Tuning a helical minibinder against a Nudix hydrolase domain

The binder covers a largely hydrophobic stretch of beta sheet, together with the neighbouring loops and the side of a helix, on a Nudix hydrolase domain-containing protein from Katanobacteria. All structures and effects described here come from a model's predictions, not from measurement.

Target sequence: MVRKSPTLAVRAVISRRSYKVLLLQRTNSRTHGPGLWEVPGGMIQSGEPIVVALKREIKEETGLIIYPRSAEPLTFVSPASSEDRLVELIFRCKRVRGEKVKLSPEHQAFRWVKVEAALDLKLTPTARELMEFLLE

Starting binder: GYQTFEGSSLDVEEYNRDMDELLKIEKSGDKVKYYKLKIKIAKKLLKAALEIAPEEMKASVKKRGERMIKYLEKKLKKAEAAQ

Folding the sequences together gives this model.
């Protein structure tokens, strides 16, 4: 079976004081990466502008609202061990509106963690590559 | 559907073969081979991304892609030094 062109996804490194970033824990019932910790985000729909996709996914998964102009491109990752083999576009978002994270049913927990401490969590391949990149 | 690299010059069969090989190398623990192949893949993805990016985004895409490649090159140098 011939594989198709890789799918694009977006993720947000949402930072707050004390150098912490937001991670979400996938539910234990998920087909891919059950119980693993990841950076919020998801796939870009065909024809959807990239920043629109980022805002949509973050609001759906966390209830937070990113300011479009505060979403700065940071890097991309495409881990070999990812089952979906997404090409993940990563944005840094330092400014968001919303007081508390409100999880969707797709996640069971969230944490604000320092990047160094994040490496002690069971991370998705994308999250692991990204945290390692951020430490450099 | 979802957004892809449709419309770029990305060789999808080569990309998938390279990703399969990267996974094998990752499992082997050979970090020098790993970073060499990862850099090759990253350069091809960046080229493809620049072909389809909106004109107003091309400078940012290039800058951030080159930063990722420089990061991988640093990791390769560290892996070579550890042999």
């Amino acid at each position: 079976m011939v594989r198709k062109s890789p799918t694009l996804a977006v993720r947000a490194v949402i930072s707050r004081r004390s150098y912490k970033v937001l991670l979400l824990q996938r539910t234990n019932s998920r087909t891919h990466g059950p119980g693993l910790w990841e950076v919020p985000g998801g796939m870009i729909q065909s024809g959807e502008p990239i920043v629109v996709a980022l805002k949509r996914e973050i609001k759906e998964e966390t209830g937070l609202i990113i300011y479009p102009r505060s979403a700065e491109p940071l890097t991309f990752v495409s881990p070999a061990s990812s089952e979906d083999r997404l090409v993940e576009l990563i944005f840094r978002c330092k400014r968001v509106r919303g007081e508390k994270v409100k999880l969707s049913p797709e996640h069971q927990a969230f944490r604000w963690v320092k990047v160094e401490a994040a490496l002690d969590l069971k991370l998705t391949p994308t999250a692991r590559e990204l945290m390692e990149f951020l430490l450099e | 559907g979802y957004q892809t690299f449709e419309g770029s010059s990305l060789d999808v069969e080569e990309y998938n073969r390279d990703m399969d090989e990267l996974l094998k190398i990752e499992k082997s623990g050979d970090k020098v081979k790993y970073y060499k192949l990862k850099i090759k893949i990253a350069k091809k993805l960046l080229k493809a991304a620049l072909e389809i990016a909106p004109e107003e985004m091309k400078a940012s895409v290039k800058k951030r892609g080159e930063r990722m490649i420089k990061y991988l090159e640093k990791k390769l140098k560290k892996a070579e030094a550890a042999q």

The binder's N-terminal loop runs along target residues Ser5 to Leu8. Its first helix faces Arg3, Ala80 and Arg85, its second lies over Phe76 and Val87, and its third spans Pro73 to Phe133. Each mutant is made from, and compared with, the best design so far, called the incumbent. Changed residues always belong to the binder, and the residues they touch to the target.

N16H alters a first-helix asparagine that rests against target Arg3. Predicted affinity increases, and the mutant becomes the incumbent. His16 keeps that contact and adds hydrogen bonds to the Lys4 backbone and to Arg85. Its polar ring may help tie these two target loops to the helix.

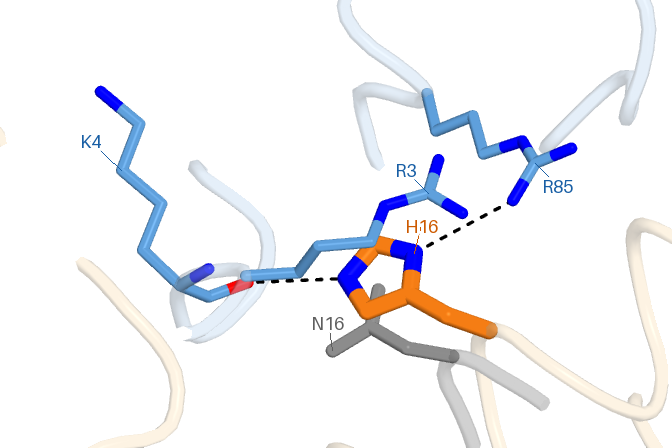
N16H beside target Arg3, Lys4 and Arg85, with the old side chain gray, the new one orange and the target's residues blue. Here and below, any dashes link polar atoms that lie close in one sampled model; a bond that most other predictions lack is treated as absent in the text.

Y34H replaces a second-helix tyrosine that only grazes target Glu129. Predicted affinity is essentially unchanged, so the incumbent stays. His34 makes no lasting contact, and there was probably little here to lose.

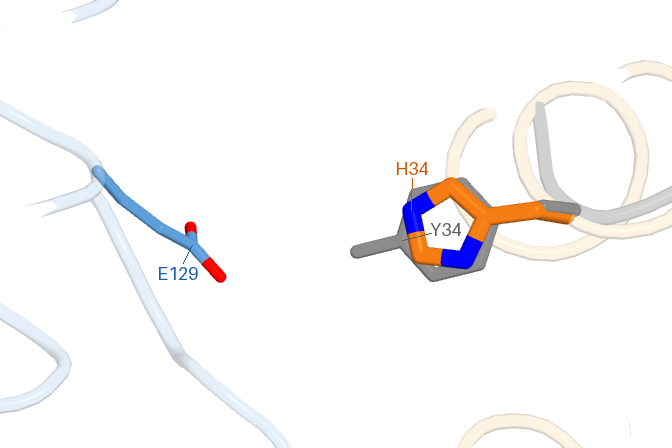
Y34H near target Glu129.

Q3N and T4Q come together in the N-terminal loop. Gln3 lies against target Leu8 and Ile44 and forms backbone hydrogen bonds with both, while Thr4 brushes Ser5 through Leu8. The mutant is a far poorer predicted binder and is dropped. Asn3 has no steady contact, Gln4 just reaches Leu8, and the binder's Gly1 and Tyr2 also let go. The tip of the loop seems to peel away, though neither change can be blamed alone.

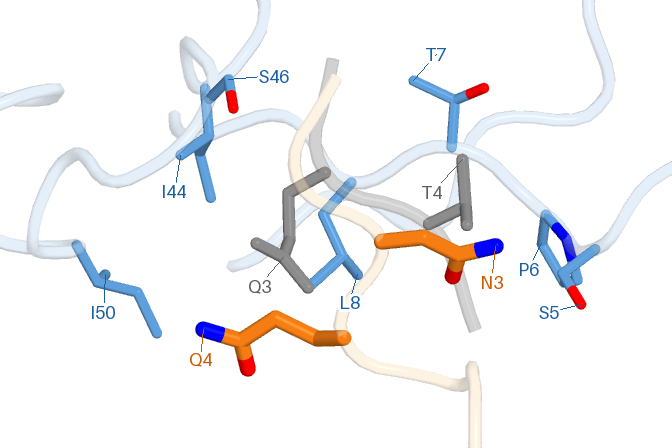
Q3N and T4Q with target Ser5 to Leu8, Ile44, Ser46 and Ile50.

In the third helix, S60E and K75H replace a serine that skims target Pro73 and a lysine that forms a salt bridge with Glu136. The pair is expected to hurt and is not kept. Glu60 leans on Pro73, and His75 touches and hydrogen-bonds to Glu136. Trading a charge pair for a mostly neutral histidine is one plausible cost.

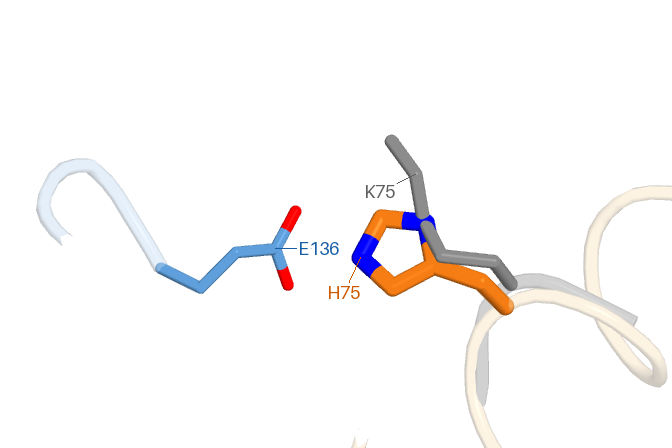
K75H beside target Glu136.

H16D and M19I both fall in the first helix, where His16 engages target Arg3, Lys4 and Arg85, and Met19 lies across Ser78, Ala80 and Arg85. Predicted affinity decreases sharply, and the incumbent stands. Asp16 forms salt bridges with both arginines but loses the Lys4 bond, and Ile19 reaches only Pro79. A short, branched side chain may be unable to cover the loop as methionine does. New salt bridges evidently do not guarantee a better prediction.

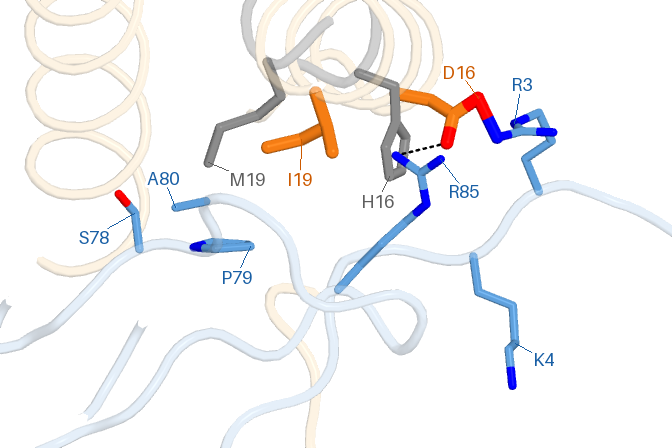
H16D and M19I with target Arg3, Lys4, Ser78 to Ala80 and Arg85.

M68F changes a third-helix methionine nestled against target Phe76 and Phe133. By the model, this mutant is much less likely to bind, and it is discarded. Phe68 touches Glu129 and Phe133 but misses Phe76, and the binder's Arg64 and Arg67 lose contacts too. A flexible methionine probably fits between the target's rings in a way that a rigid ring cannot.

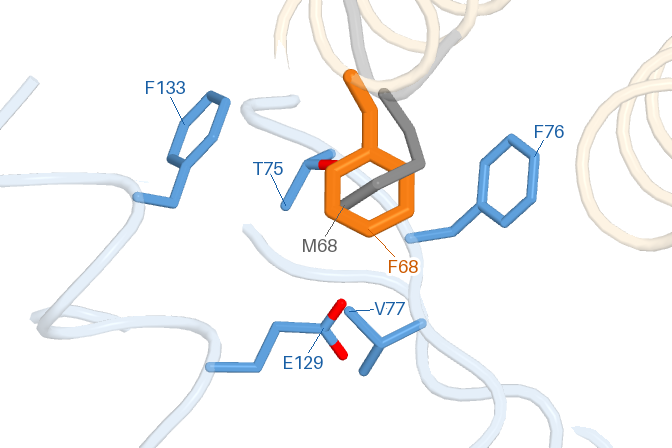
M68F among target Phe76, Glu129 and Phe133.

R64K and R67N alter neighbouring turns of the third helix. Arg64 lies on target Pro73, Thr75, Leu89 and Phe91, while Arg67 touches Leu74 and hydrogen-bonds to the backbone of Pro73 and Leu74. Together they are expected to help, and both enter the incumbent. Lys64 keeps the arginine's partners and adds Ile90, and Asn67 retains the Leu74 backbone bond. Less bulk may let the helix settle, as the binder's Lys63 now meets Pro73, but the credit cannot be divided.

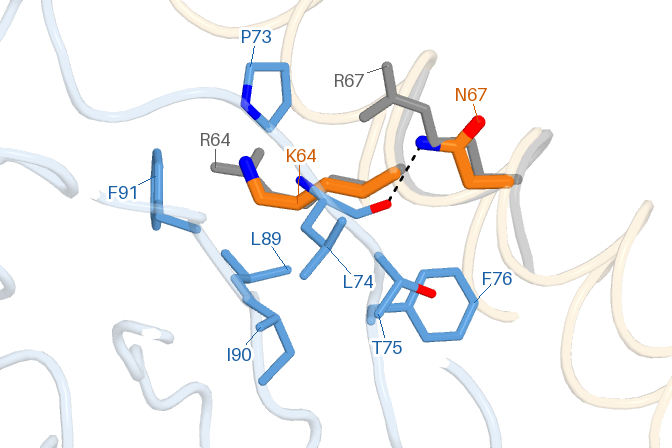
R64K and R67N with target Pro73 to Phe76 and Leu89 to Phe91.

A49I enlarges a second-helix alanine with no steady target contact, while K64R restores arginine in place of the lysine lying between target Pro73 and Phe91. The result is a better predicted binder, which takes over as incumbent. Ile49 reaches Phe76, Val87 and Leu89, whereas Arg64 touches just Pro73 and Leu74. Filling space over this hydrophobic patch is the likelier source of the gain, although the changes are not tested separately.

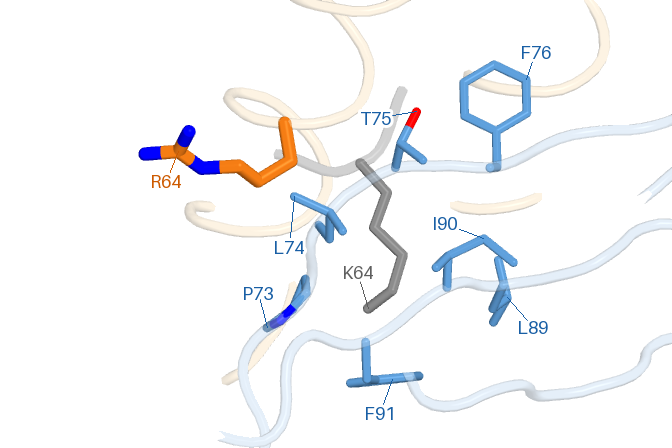
K64R with target Pro73 to Phe76 and Leu89 to Phe91.

Q3F and I49A replace the glutamine paired with target Leu8 and Ile44 and the isoleucine on Phe76, Val87 and Leu89. Predicted affinity decreases, so neither is adopted. Phe3 preserves the backbone bonds and adds Ile50, but Ala49 no longer reaches the sheet. This supports the value of isoleucine at 49, though a cost from Phe3 cannot be excluded.

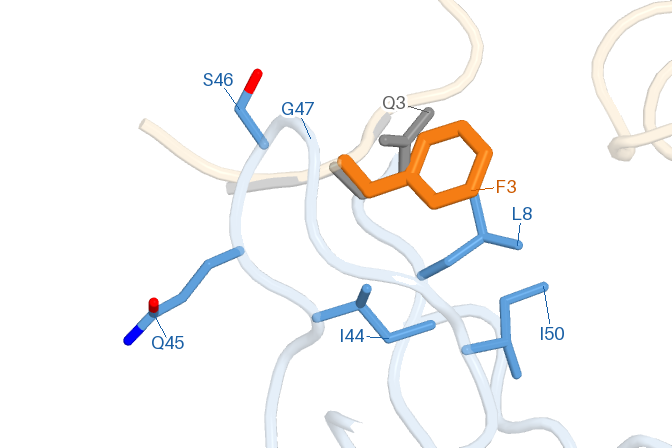
Q3F near target Leu8, Ile44 to Gly47 and Ile50.

T4N and Y71F change a loop threonine on target Ser5 and Pro6 and a third-helix tyrosine on Phe133 and Glu136. The model finds no real difference, and the incumbent remains. Asn4 holds only Ser5, while Phe71 keeps the tyrosine's partners and adds Glu132. The ring at 71 appears to matter more than its hydroxyl.

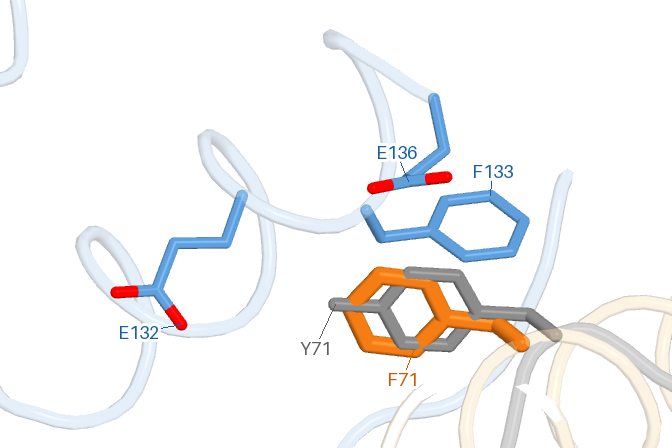
Y71F with target Glu132, Phe133 and Glu136.

H16N and L23I act on the first helix, where His16 now contacts target Arg3 and the Lys4 backbone, and Leu23 covers Ala80 and Ser81. Predicted affinity holds level, and the mutant is set aside. Asn16 keeps the histidine's contacts and hydrogen-bonds to Arg85, while Ile23 extends to Ser82. Asparagine can apparently do the same job in this setting, so the earlier advantage of histidine may depend on its surroundings.

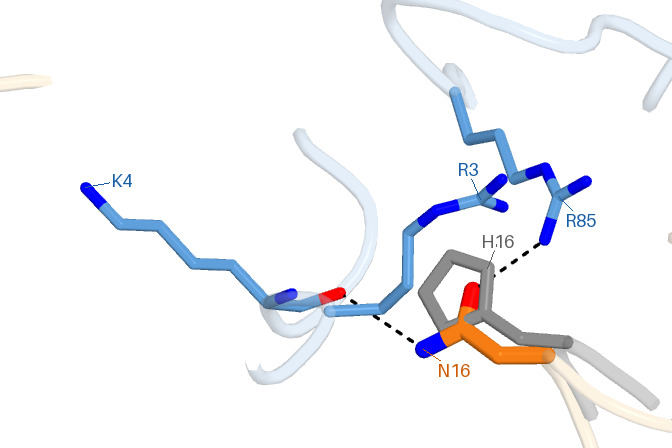
H16N beside target Arg3, Lys4 and Arg85.

R64P and M68F replace the arginine on target Pro73 and Leu74 and the methionine on Phe76 and Phe133. This combination is expected to hurt, and the incumbent is retained. Pro64 touches Pro73 and Thr75, and Phe68 meets Phe76 and Glu129 but loses Phe133. Again phenylalanine holds only one of the target's two rings. Proline, which lacks a backbone amide hydrogen, may also strain the helix.

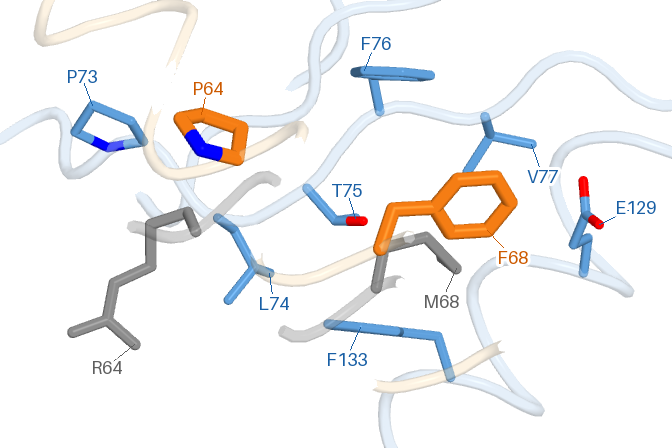
R64P and M68F with target Pro73 to Val77, Glu129 and Phe133.

L46I and R64K swap a second-helix leucine on target Phe76 and the arginine on Pro73 and Leu74 for close relatives. The mutant is about as likely to bind, by the model, and is not carried forward. Ile46 still meets Phe76, while Lys64 touches Leu74 and hydrogen-bonds to the Pro73 backbone. If lysine and arginine are interchangeable here, the earlier paired gains probably owe more to the binder's Asn67 and Ile49.

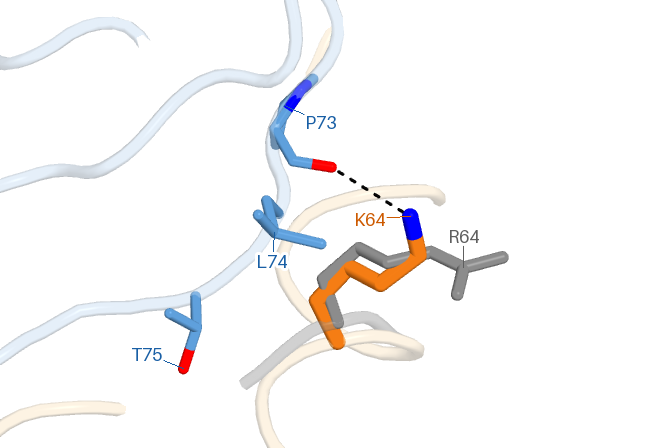
R64K with target Pro73, Leu74 and Thr75.

E6S and E13Y remove two glutamates, one in the loop with a backbone hydrogen bond to target Ser5, the other in the first helix and scarcely reaching Val2 and Arg3. They neither help nor hurt the prediction, leaving the incumbent in place. Ser6 only brushes Ser5, and Tyr13 finds no stable partner. Both positions seem peripheral.

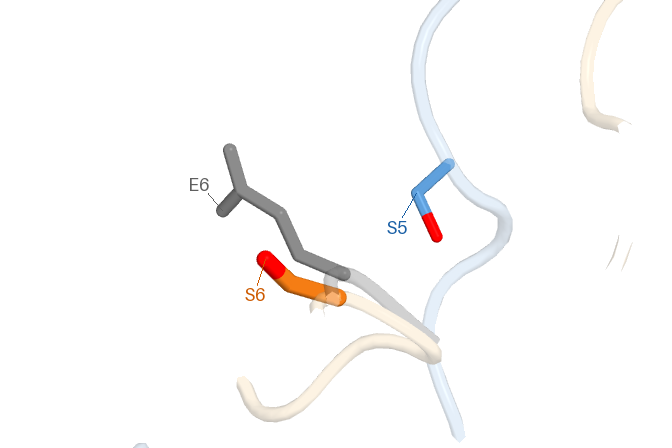
E6S near target Ser5.

E6D shortens that same loop glutamate at target Ser5, and L22I alters a first-helix leucine resting on Ala80. Predicted affinity stays about the same, and neither is kept. Asp6 maintains the backbone bond and Ile22 still touches Ala80, so these conservative changes probably present much the same surface.

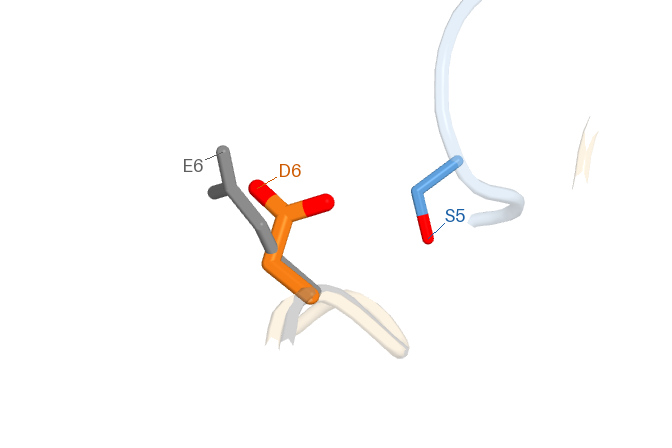
E6D near target Ser5.

L22M and Y34F revisit the leucine on target Ala80 and the tyrosine at the fringe of Glu129. The mutant is a comparable predicted binder, so the incumbent continues. Met22 keeps Ala80, and Phe34 makes no steady contact. Position 22 seems to accept various aliphatic side chains, while 34 appears to contribute little.

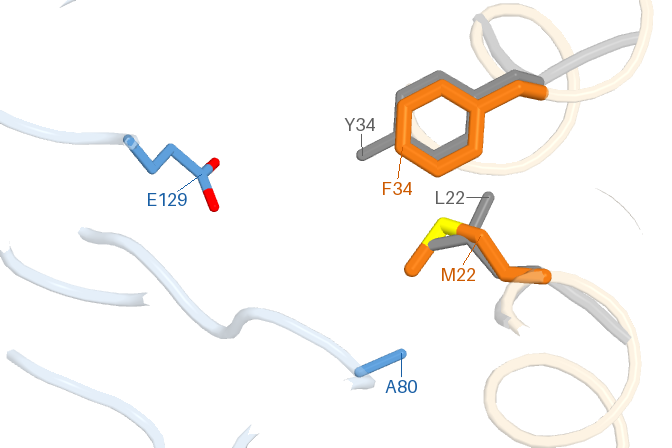
L22M and Y34F with target Ala80 and Glu129.

E6P puts proline in place of the glutamate whose backbone bonds to target Ser5. Predicted affinity is largely unaffected, and the change is left out. Pro6 has no lasting contact, and the binder's Phe5 loses its backbone bond with the target's Pro6. These bonds may be dispensable, or offset by new contacts from the binder's Gln3 to Ser46 and Gly47.

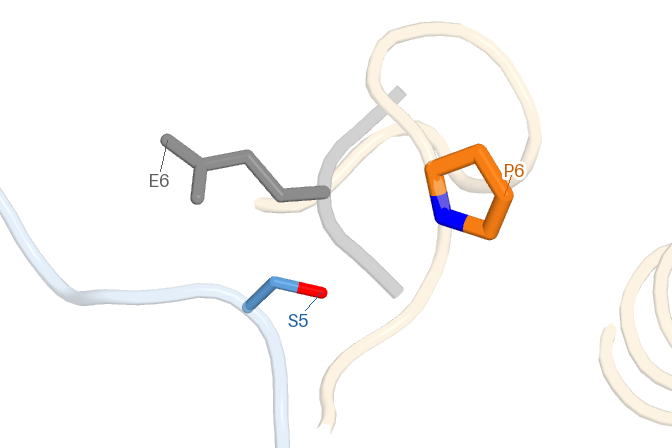
E6P near target Ser5.

Q3E and H16E introduce acids where Gln3 pairs with target Leu8 and Ile44 and His16 meets Arg3 and Lys4. No clear shift in predicted affinity follows, and the incumbent holds. Glu3 preserves the pairing, touches Ser46 and bonds to the Gly47 backbone, while Glu16 trades the histidine's contacts for a salt bridge with Arg85. Tolerance of an acid at 16 hints that M19I caused the loss seen with H16D, though aspartate's shorter reach could also matter.

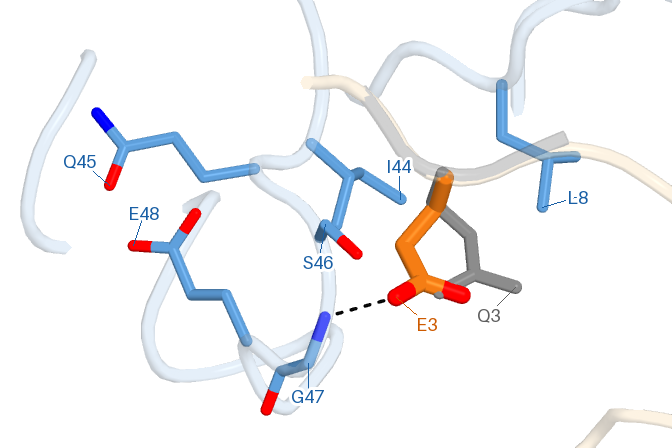
Q3E with target Leu8 and Ile44 to Glu48.

The best design overall carries N16H, A49I and R67N, with Arg64 back as it began. It is a far better predicted binder than the starting design, and its modelled interface is confident.

Final binder: GYQTFEGSSLDVEEYHRDMDELLKIEKSGDKVKYYKLKIKIAKKLLKAILEIAPEEMKASVKKRGENMIKYLEKKLKKAEAAQ

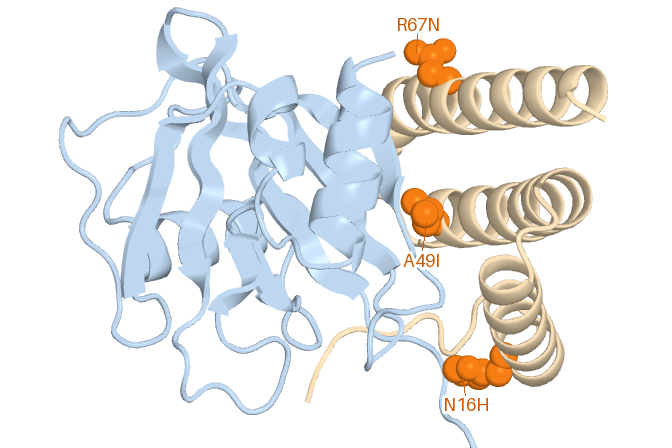
The final complex, with the target pale blue, the binder pale orange and side chains that differ from the start as orange spheres.

The predictions favor a binder that covers the target's hydrophobic sheet with well-fitted aliphatic side chains: isoleucine at 49 over Phe76, Val87 and Leu89, and methionine at 68 against Phe76 and Phe133. Along the edge, they favor an aromatic ring at 71, arginine or lysine at 64, and probably asparagine at 67 bonding to the Leu74 backbone. The N-terminal loop should keep position 3 paired with target Leu8 and Ile44, as glutamine and glutamate both do. The first helix fares well with a polar residue such as histidine at 16, near target Arg3 and Arg85, and methionine at 19. Binder positions 6, 13, 22 and 34 tolerate the changes tried.

The clearest thing to avoid is phenylalanine at 68. Asparagine at 3 with glutamine at 4, aspartate at 16 with isoleucine at 19, glutamate at 60 with histidine at 75, alanine at 49 and proline at 64 are also suspect, although their predicted losses all come from paired changes.